# Designing a minibinder against a STAS domain-containing protein

Target sequence: MLPGQRVPGEKPDLAVSTCRRKDGVLILTAVGEIDAATVGRFRTELSGACVKGRHVILDLSGVGFLSCAGLQALEEANAASPRFSVIVKTALVSRILDVSGVGADLDVRWDVEDVML

Starting binder: PSEAEKLAERIKKKYGLTEEEREELIKILEAIKNKEPKEKILDRISDLLRYIEKYHKDISEAELEALEDELFEIARKAFEARQ

In silico complex, binder last:
């Protein structure tokens, strides 16, 4: 296997779950990798959560890699929801957000508890 | 050798990269020099780092983070220079 290649038939590695916080905030938690193989599911889940201006927290603390298509999904969610926050704990995702410039327009936080209604 | 080849060789020696990883790094550095789209460059850097994390068992977590810092800093400076 060469760097930068994905073997055909390799199983996608992304899990997305949701829960509702007592104050009505919807928390989406993603675990794994957001890449070409998984970004379609990620975008679908995220757009479904961000309907009608709902307050959404996207928890990416368990995400190890985030493609540029994933960054576009974050920008779309941020435009669709009046209150959209992203939880980031890994250095790689933080660097991607910084270098892409996408992070400058996002409400990036360390903990879900840092996001108040 | 090109500037990209010289830099890739220095990074390879610093972090113990394989020849295949060095060759991919050269392509990334050339893409940066040739002003290819930012999103393409960032995806290639991320793919290389994911490959190294997954398959390159000789690199420590601290060394991988230092490599991440170095590659993204190179890209960041190049992107700022384009503006």
């Amino acid at each position: 296997m060469l760097p930068g290649q994905r073997v055909p038939g390799e199983k996608p590695d992304l899990a997305v779950s949701t829960c509702r916080r007592k104050d009505g905030v919807l928390i989406l938690t993603a675990v794994g990798e957001i890449d070409a193989a998984t970004v379609g599911r990620f975008r679908t889940e995220l757009s479904g959560a961000c309907v009608k201006g709902r307050h959404v927290i996207l928890d990416l603390s368990g995400v190890g890699f985030l493609s540029c298509a994933g960054l576009q999904a974050l920008e779309e969610a941020n435009a669709a929801s009046p209150r959209f926050s992203v939880i980031v704990k890994t250095a790689l995702v933080s660097r991607i957000l910084d270098v892409s410039g996408v992070g400058a327009d996002l409400d990036v936080r360390w903990d879900v508890e840092d996001v108040m209604l | 050798p090109s500037e990209a080849e010289k830099l890739a060789e220095r990074i390879k020696k610093k972090y113990g990269l394989t020849e295949e990883e060095r060759e991919e790094l050269i392509k990334i550095l050339e893409a940066i020099k040739n002003k290819e789209p930012k999103e393409k460059i960032l995806d290639r850097i991320s793919d290389l780092l994911r490959y190294i994390e997954k398959y390159h068992k000789d690199i420590s977590e601290a060394e991988l983070e230092a490599l991440e810092d170095e590659l993204f800093e190179i890209a960041r400076k190049a992107f700022e220079a384009r503006q």

The structures and binding effects described here are computed predictions, not experimental measurements.

## Aromatic and charged contacts

Round 1. What does Y51L/F72V in the starting binder do to complex formation?

Result: Complex formation is predicted to be strongly disfavoured, so the starting design remains the baseline. Binder Y51, in helix 3, lies against target M1, L2 and P3, while binder F72, in helix 4, covers target L92, R95, I96 and V99. The variant cannot be placed reliably on the target. Smaller side chains probably cover these surfaces less well, but the two effects cannot be separated.

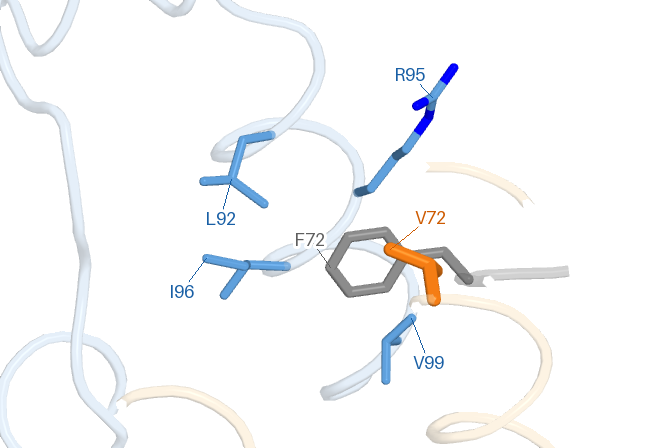
F72V beside target L92, R95, I96 and V99, with the old side chain gray, the new one orange and target residues blue. These views use one predicted model apiece and draw its polar contacts as dashes; some don't hold up in repeat predictions, and the text doesn't count them.

Round 2. Is E20D/E39D a stronger or weaker binder than the baseline?

Result: Neither; it is predicted to be about on par, and is not kept. In helix 2, binder D20 still touches target P3 but loses L2. In helix 3, binder D39 meets target C68 as glutamate does. Shortening these acids appears to matter little.

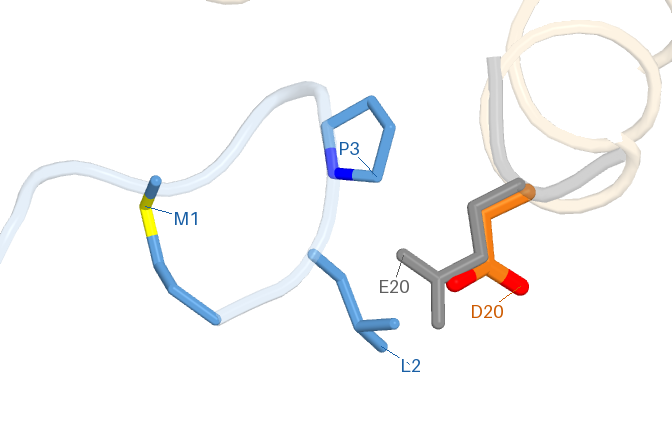
E20D beside target M1, L2 and P3.

Round 3. Does F79Y leave affinity intact?

Result: No, predicted affinity drops, and the baseline stays. Binder F79, in helix 4, rests on target V99. Tyrosine adds a hydroxyl that may suit this nonpolar neighbour poorly, although the modelled complex is too uncertain to show it.

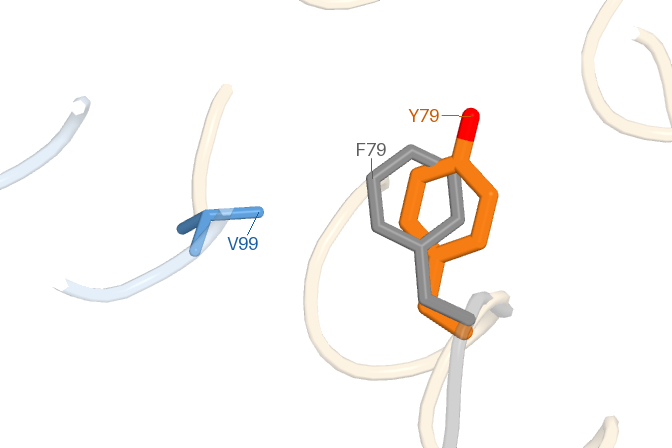
F79Y beside target V99.

Round 4. Is R50I/F72Y a poorer binder than the baseline?

Result: Yes, it is predicted to be far poorer, and is dropped. Binder R50, in helix 3, forms salt bridges with target E33 and D35 and leans on target F65. Isoleucine cannot pair with those acids, and tyrosine at binder position 72 brings a hydroxyl to a largely hydrophobic patch. Either could hurt, and no dependable bound structure emerges.

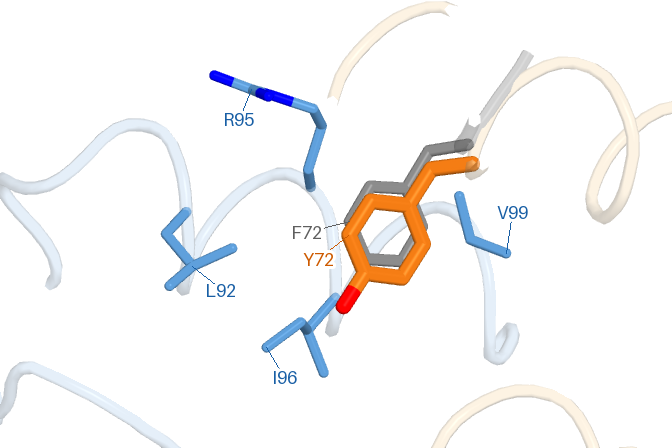
F72Y beside target L92, R95, I96 and V99.

## Along binder helices 3 and 4

Round 5. Does E39M/E68M bind more tightly or more loosely than the baseline?

Result: Much more tightly, by prediction, and it becomes the baseline. Binder M39 keeps the contact with target C68 and extends to L71 and S100. In helix 4, binder M68 gives up glutamate's salt bridge with target R95 and lies against target A91, L92 and R95. Flexible, nonpolar methionine plausibly suits these surfaces better than a carboxylate, which is costly to bury. Neither substitution can take the credit alone.

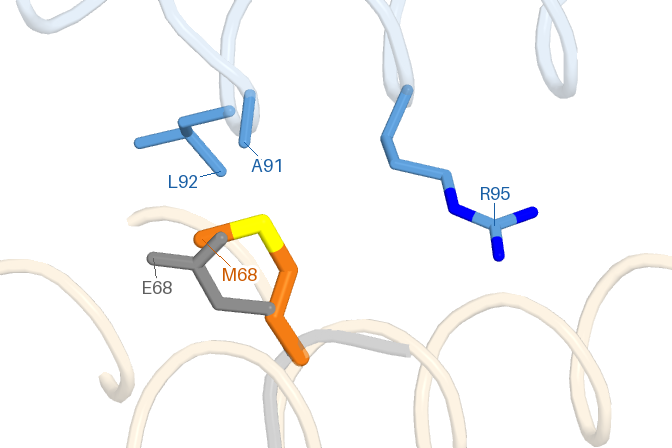
E68M beside target A91, L92 and R95.

Round 6. How does D47Q affect complex formation?

Result: Complex formation is predicted to be favoured, and D47Q joins the baseline. Binder D47, in helix 3, only grazes target G4 and F65, whereas glutamine settles against that phenylalanine. A longer, neutral side chain is probably a better neighbour for the ring. Other contacts shift too: binder L49 reaches target L92, and binder R50 gains target G64 while losing its salt bridge with D35.

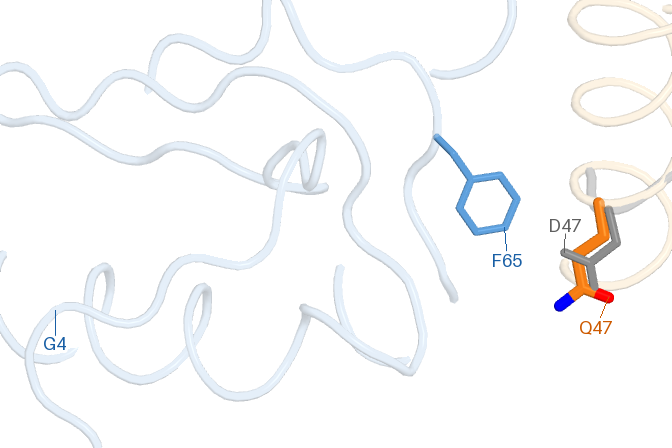
D47Q beside target G4 and F65.

Round 7. Is K38L a stronger or weaker binder than the baseline?

Result: It is predicted to be weaker, so lysine stays. Binder K38, in helix 3, touches target S100 and hydrogen-bonds to its backbone. Leucine's side chain cannot donate that bond and finds no lasting partner. This may explain the decline, as may the lost contact between binder L42 and target I96.

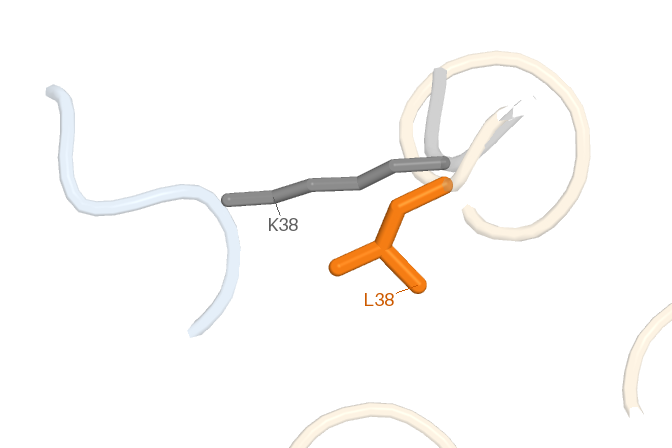
K38L, with the old binder overlaid on the new pose and no target residue near enough to draw.

Round 8. Does F72E preserve affinity?

Result: No, predicted affinity falls sharply, and the baseline stands. Binder E72 forms a salt bridge with target R95 and still touches V99, but loses the ring's contacts with target L92 and I96. This single substitution suggests that a new charge pair cannot replace hydrophobic coverage here.

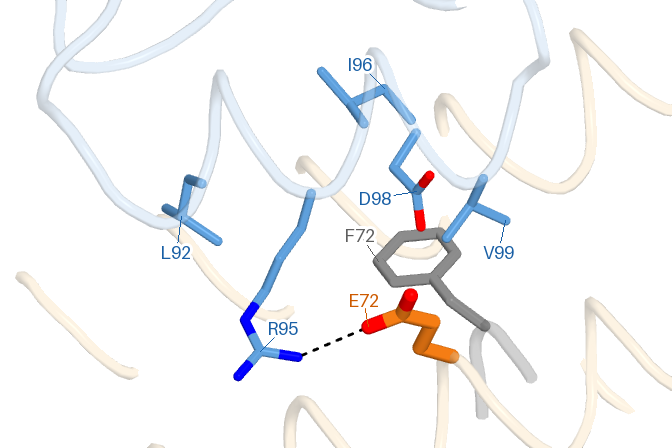
F72E beside target L92, R95, I96, D98 and V99.

## Around target E33, F65 and R95

Round 9. Is Q47E/E65V a poorer binder than the baseline?

Result: Yes, it is predicted to be poorer, and is set aside. Binder E47 touches target G4 and F65 but returns a negative charge to that spot. In helix 4, binder V65 loses glutamate's contact with target A91. A preference for a neutral residue at binder position 47 would fit round 6, though either substitution could be responsible.

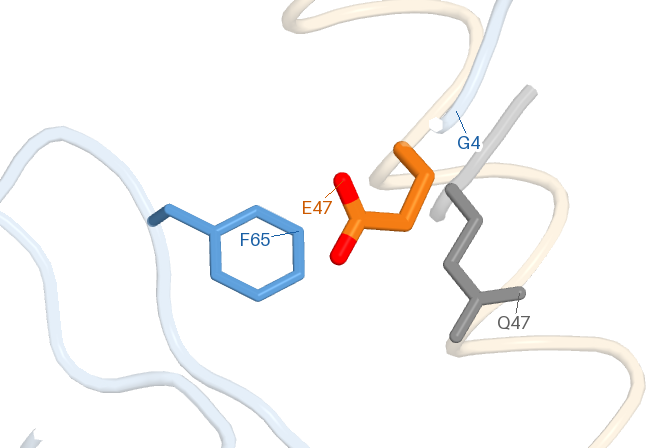
Q47E beside target G4 and F65.

Round 10. Does R50L bind more tightly or more loosely than the baseline?

Result: Far more loosely, as modelled, so arginine stays. Binder R50 pairs with target E33 and lies along target G64, F65 and L92. Leucine still touches target E33 and F65 but loses the salt bridge and the other contacts. The position seems to need reach and a polar tip.

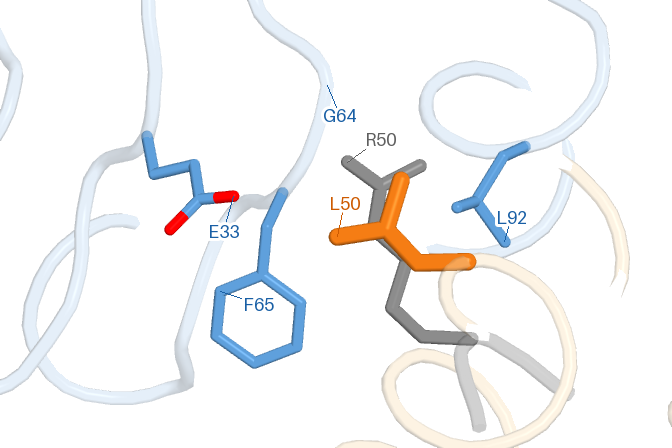
R50L beside target E33, G64, F65 and L92.

Round 11. What does R50L/F72W do to complex formation?

Result: Complex formation is predicted to be strongly disfavoured, leaving the baseline unchanged. Binder L50 retains only target F65, and the bulkier binder W72 meets target R95, I96 and V99 but misses L92. Since R50L alone already does much harm, the lesson is only that tryptophan does not rescue it.

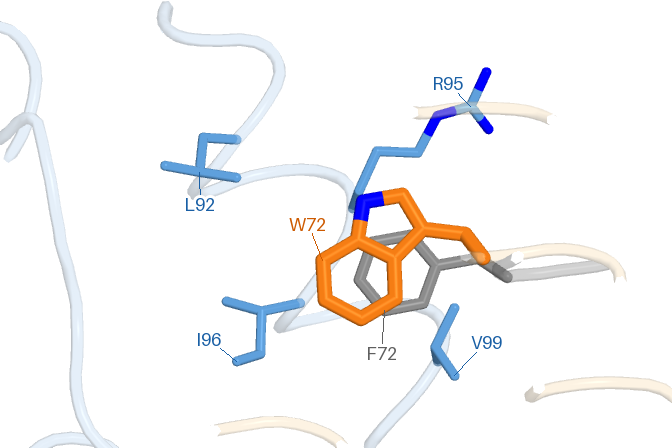
F72W beside target L92, R95, I96 and V99.

Round 12. Is R50S/D69Q a stronger or weaker binder than the baseline?

Result: It is predicted to be much weaker, and is discarded. Short binder S50 touches only target F65. In helix 4, binder Q69 stays against target R95 without aspartate's salt bridge. Losing charge pairing on both helices is a likely cause, though each substitution's share is unknown.

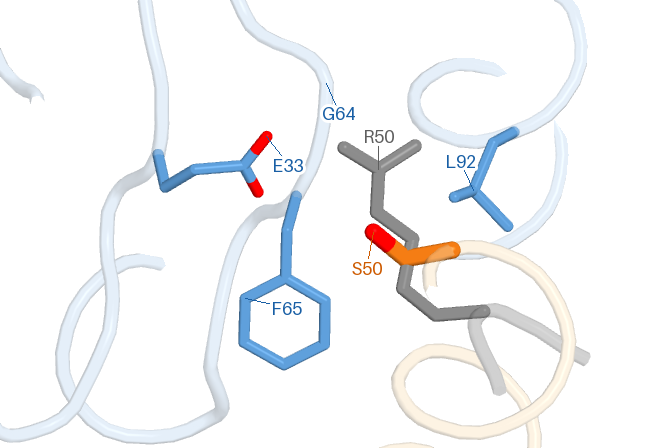
R50S beside target E33, G64, F65 and L92.

Round 13. Does D43N/R50Y leave affinity intact?

Result: Yes, predicted affinity is about the same, and the baseline is retained. In helix 3, binder N43 keeps aspartate's hydrogen bond to the backbone of target C68. Binder Y50 hydrogen-bonds to target E33 and covers target G64, F65 and L92. Unlike isoleucine, leucine or serine, tyrosine combines length with a polar end. That may matter more than charge itself, although D43N could also contribute.

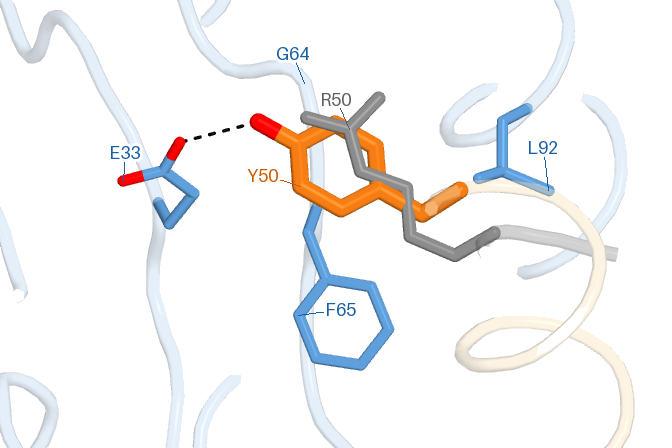
R50Y beside target E33, G64, F65 and L92.

## The face opposite target C68 and F65

Round 14. Is M39S/H56N a poorer binder than the baseline?

Result: No, it is predicted to be better, and becomes the baseline. Binder S39 keeps target C68 but releases L71 and S100, and binder K38 also lets go of target S100. Meanwhile, binder L42, D43 and Q47 gain target C68, S67 and G4, respectively. A small side chain may let helix 3 settle differently. Binder position 56, in a loop, has no stable target contact before or after, so contacts cannot explain any part it plays.

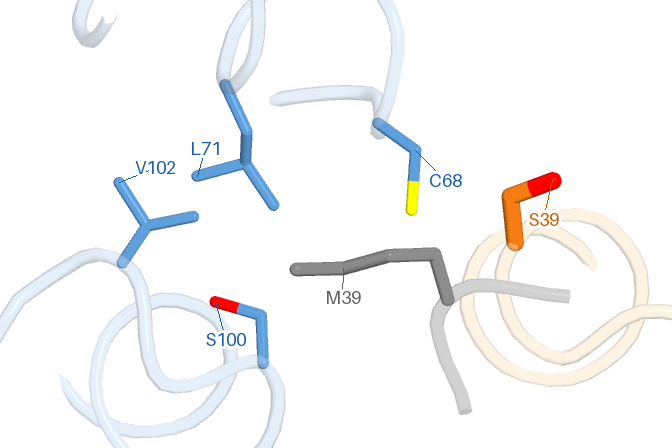
M39S beside target C68, L71, S100 and V102.

Round 15. Does E20I/S39F bind more tightly or more loosely than the baseline?

Result: It is expected to bind much more loosely, and is not kept. Binder I20 touches target P3 just as glutamate does. Binder F39 adds target S100, but nearby binder L42 loses target C68 and I96, and binder E21 loses target P3. A rigid ring may disturb the fit where flexible methionine is tolerated, though E20I cannot be ruled out.

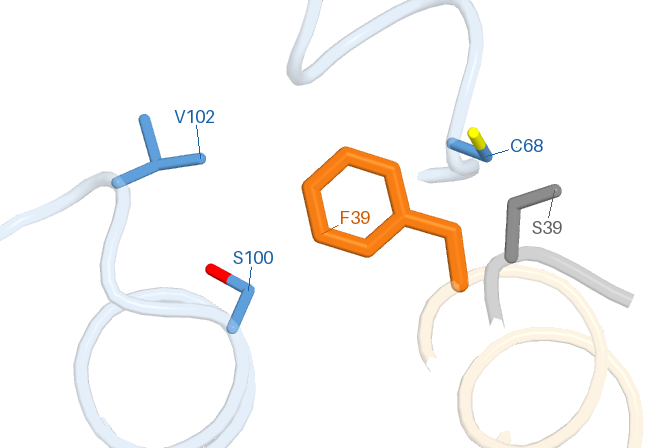
S39F beside target C68, S100 and V102.

Round 16. How does S46T affect complex formation?

Result: Complex formation is predicted to be strongly disfavoured, so serine stays. Binder S46, in helix 3, sits against target F65. Threonine keeps that contact and adds target L92, but binder R50 loses target G64 and nears the like-charged target R6. Binder E65 also loses its salt bridge with target R95. The extra methyl may crowd a tight site, though the contacts do not fully explain so large an effect.

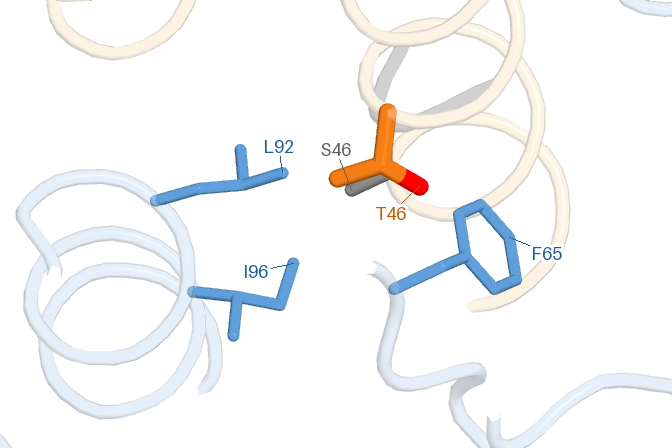
S46T beside target F65, L92 and I96.

## The whole interface

The best design comes from round 14 and carries E39S/D47Q/H56N/E68M relative to the start. It is predicted to bind far better than the starting binder, and its interface is modelled with confidence.

Final binder: PSEAEKLAERIKKKYGLTEEEREELIKILEAIKNKEPKSKILDRISQLLRYIEKYNKDISEAELEALMDELFEIARKAFEARQ

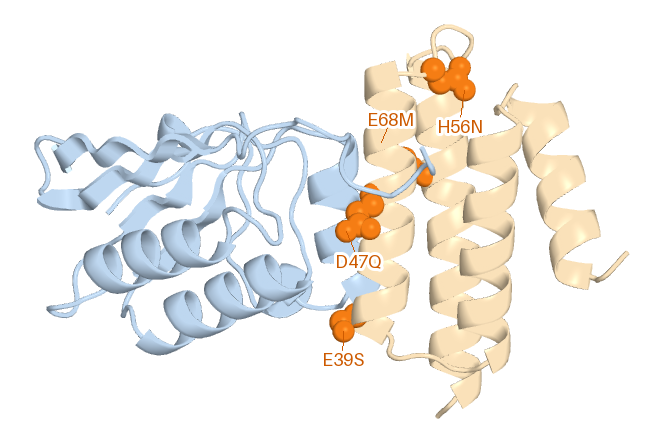
The final complex, with the target pale blue, the binder pale orange and side chains that differ from the start as orange spheres.

Against the target's helical patch of A91, L92, R95, I96 and V99, the predictions favour nonpolar coverage, supplied by binder L42, L49, M68 and F72. Around it, binder E65 and D69 pair with target R95, and binder R76 with target D98.

Near target E33 and F65, they favour a long, polar-tipped side chain at binder position 50, neutral glutamine at 47 and small serine at 46. Beside target C68, binder position 43 supplies a hydrogen bond to the backbone as either aspartate or asparagine. Serine or methionine at binder position 39 appears in improved designs, always alongside another substitution.

The predictions argue against an acid at binder position 72, leucine at 50 and threonine at 46. On the baselines where they are tried, tyrosine at 79, leucine at 38 and removing the rings at 51 and 72 together are also best avoided.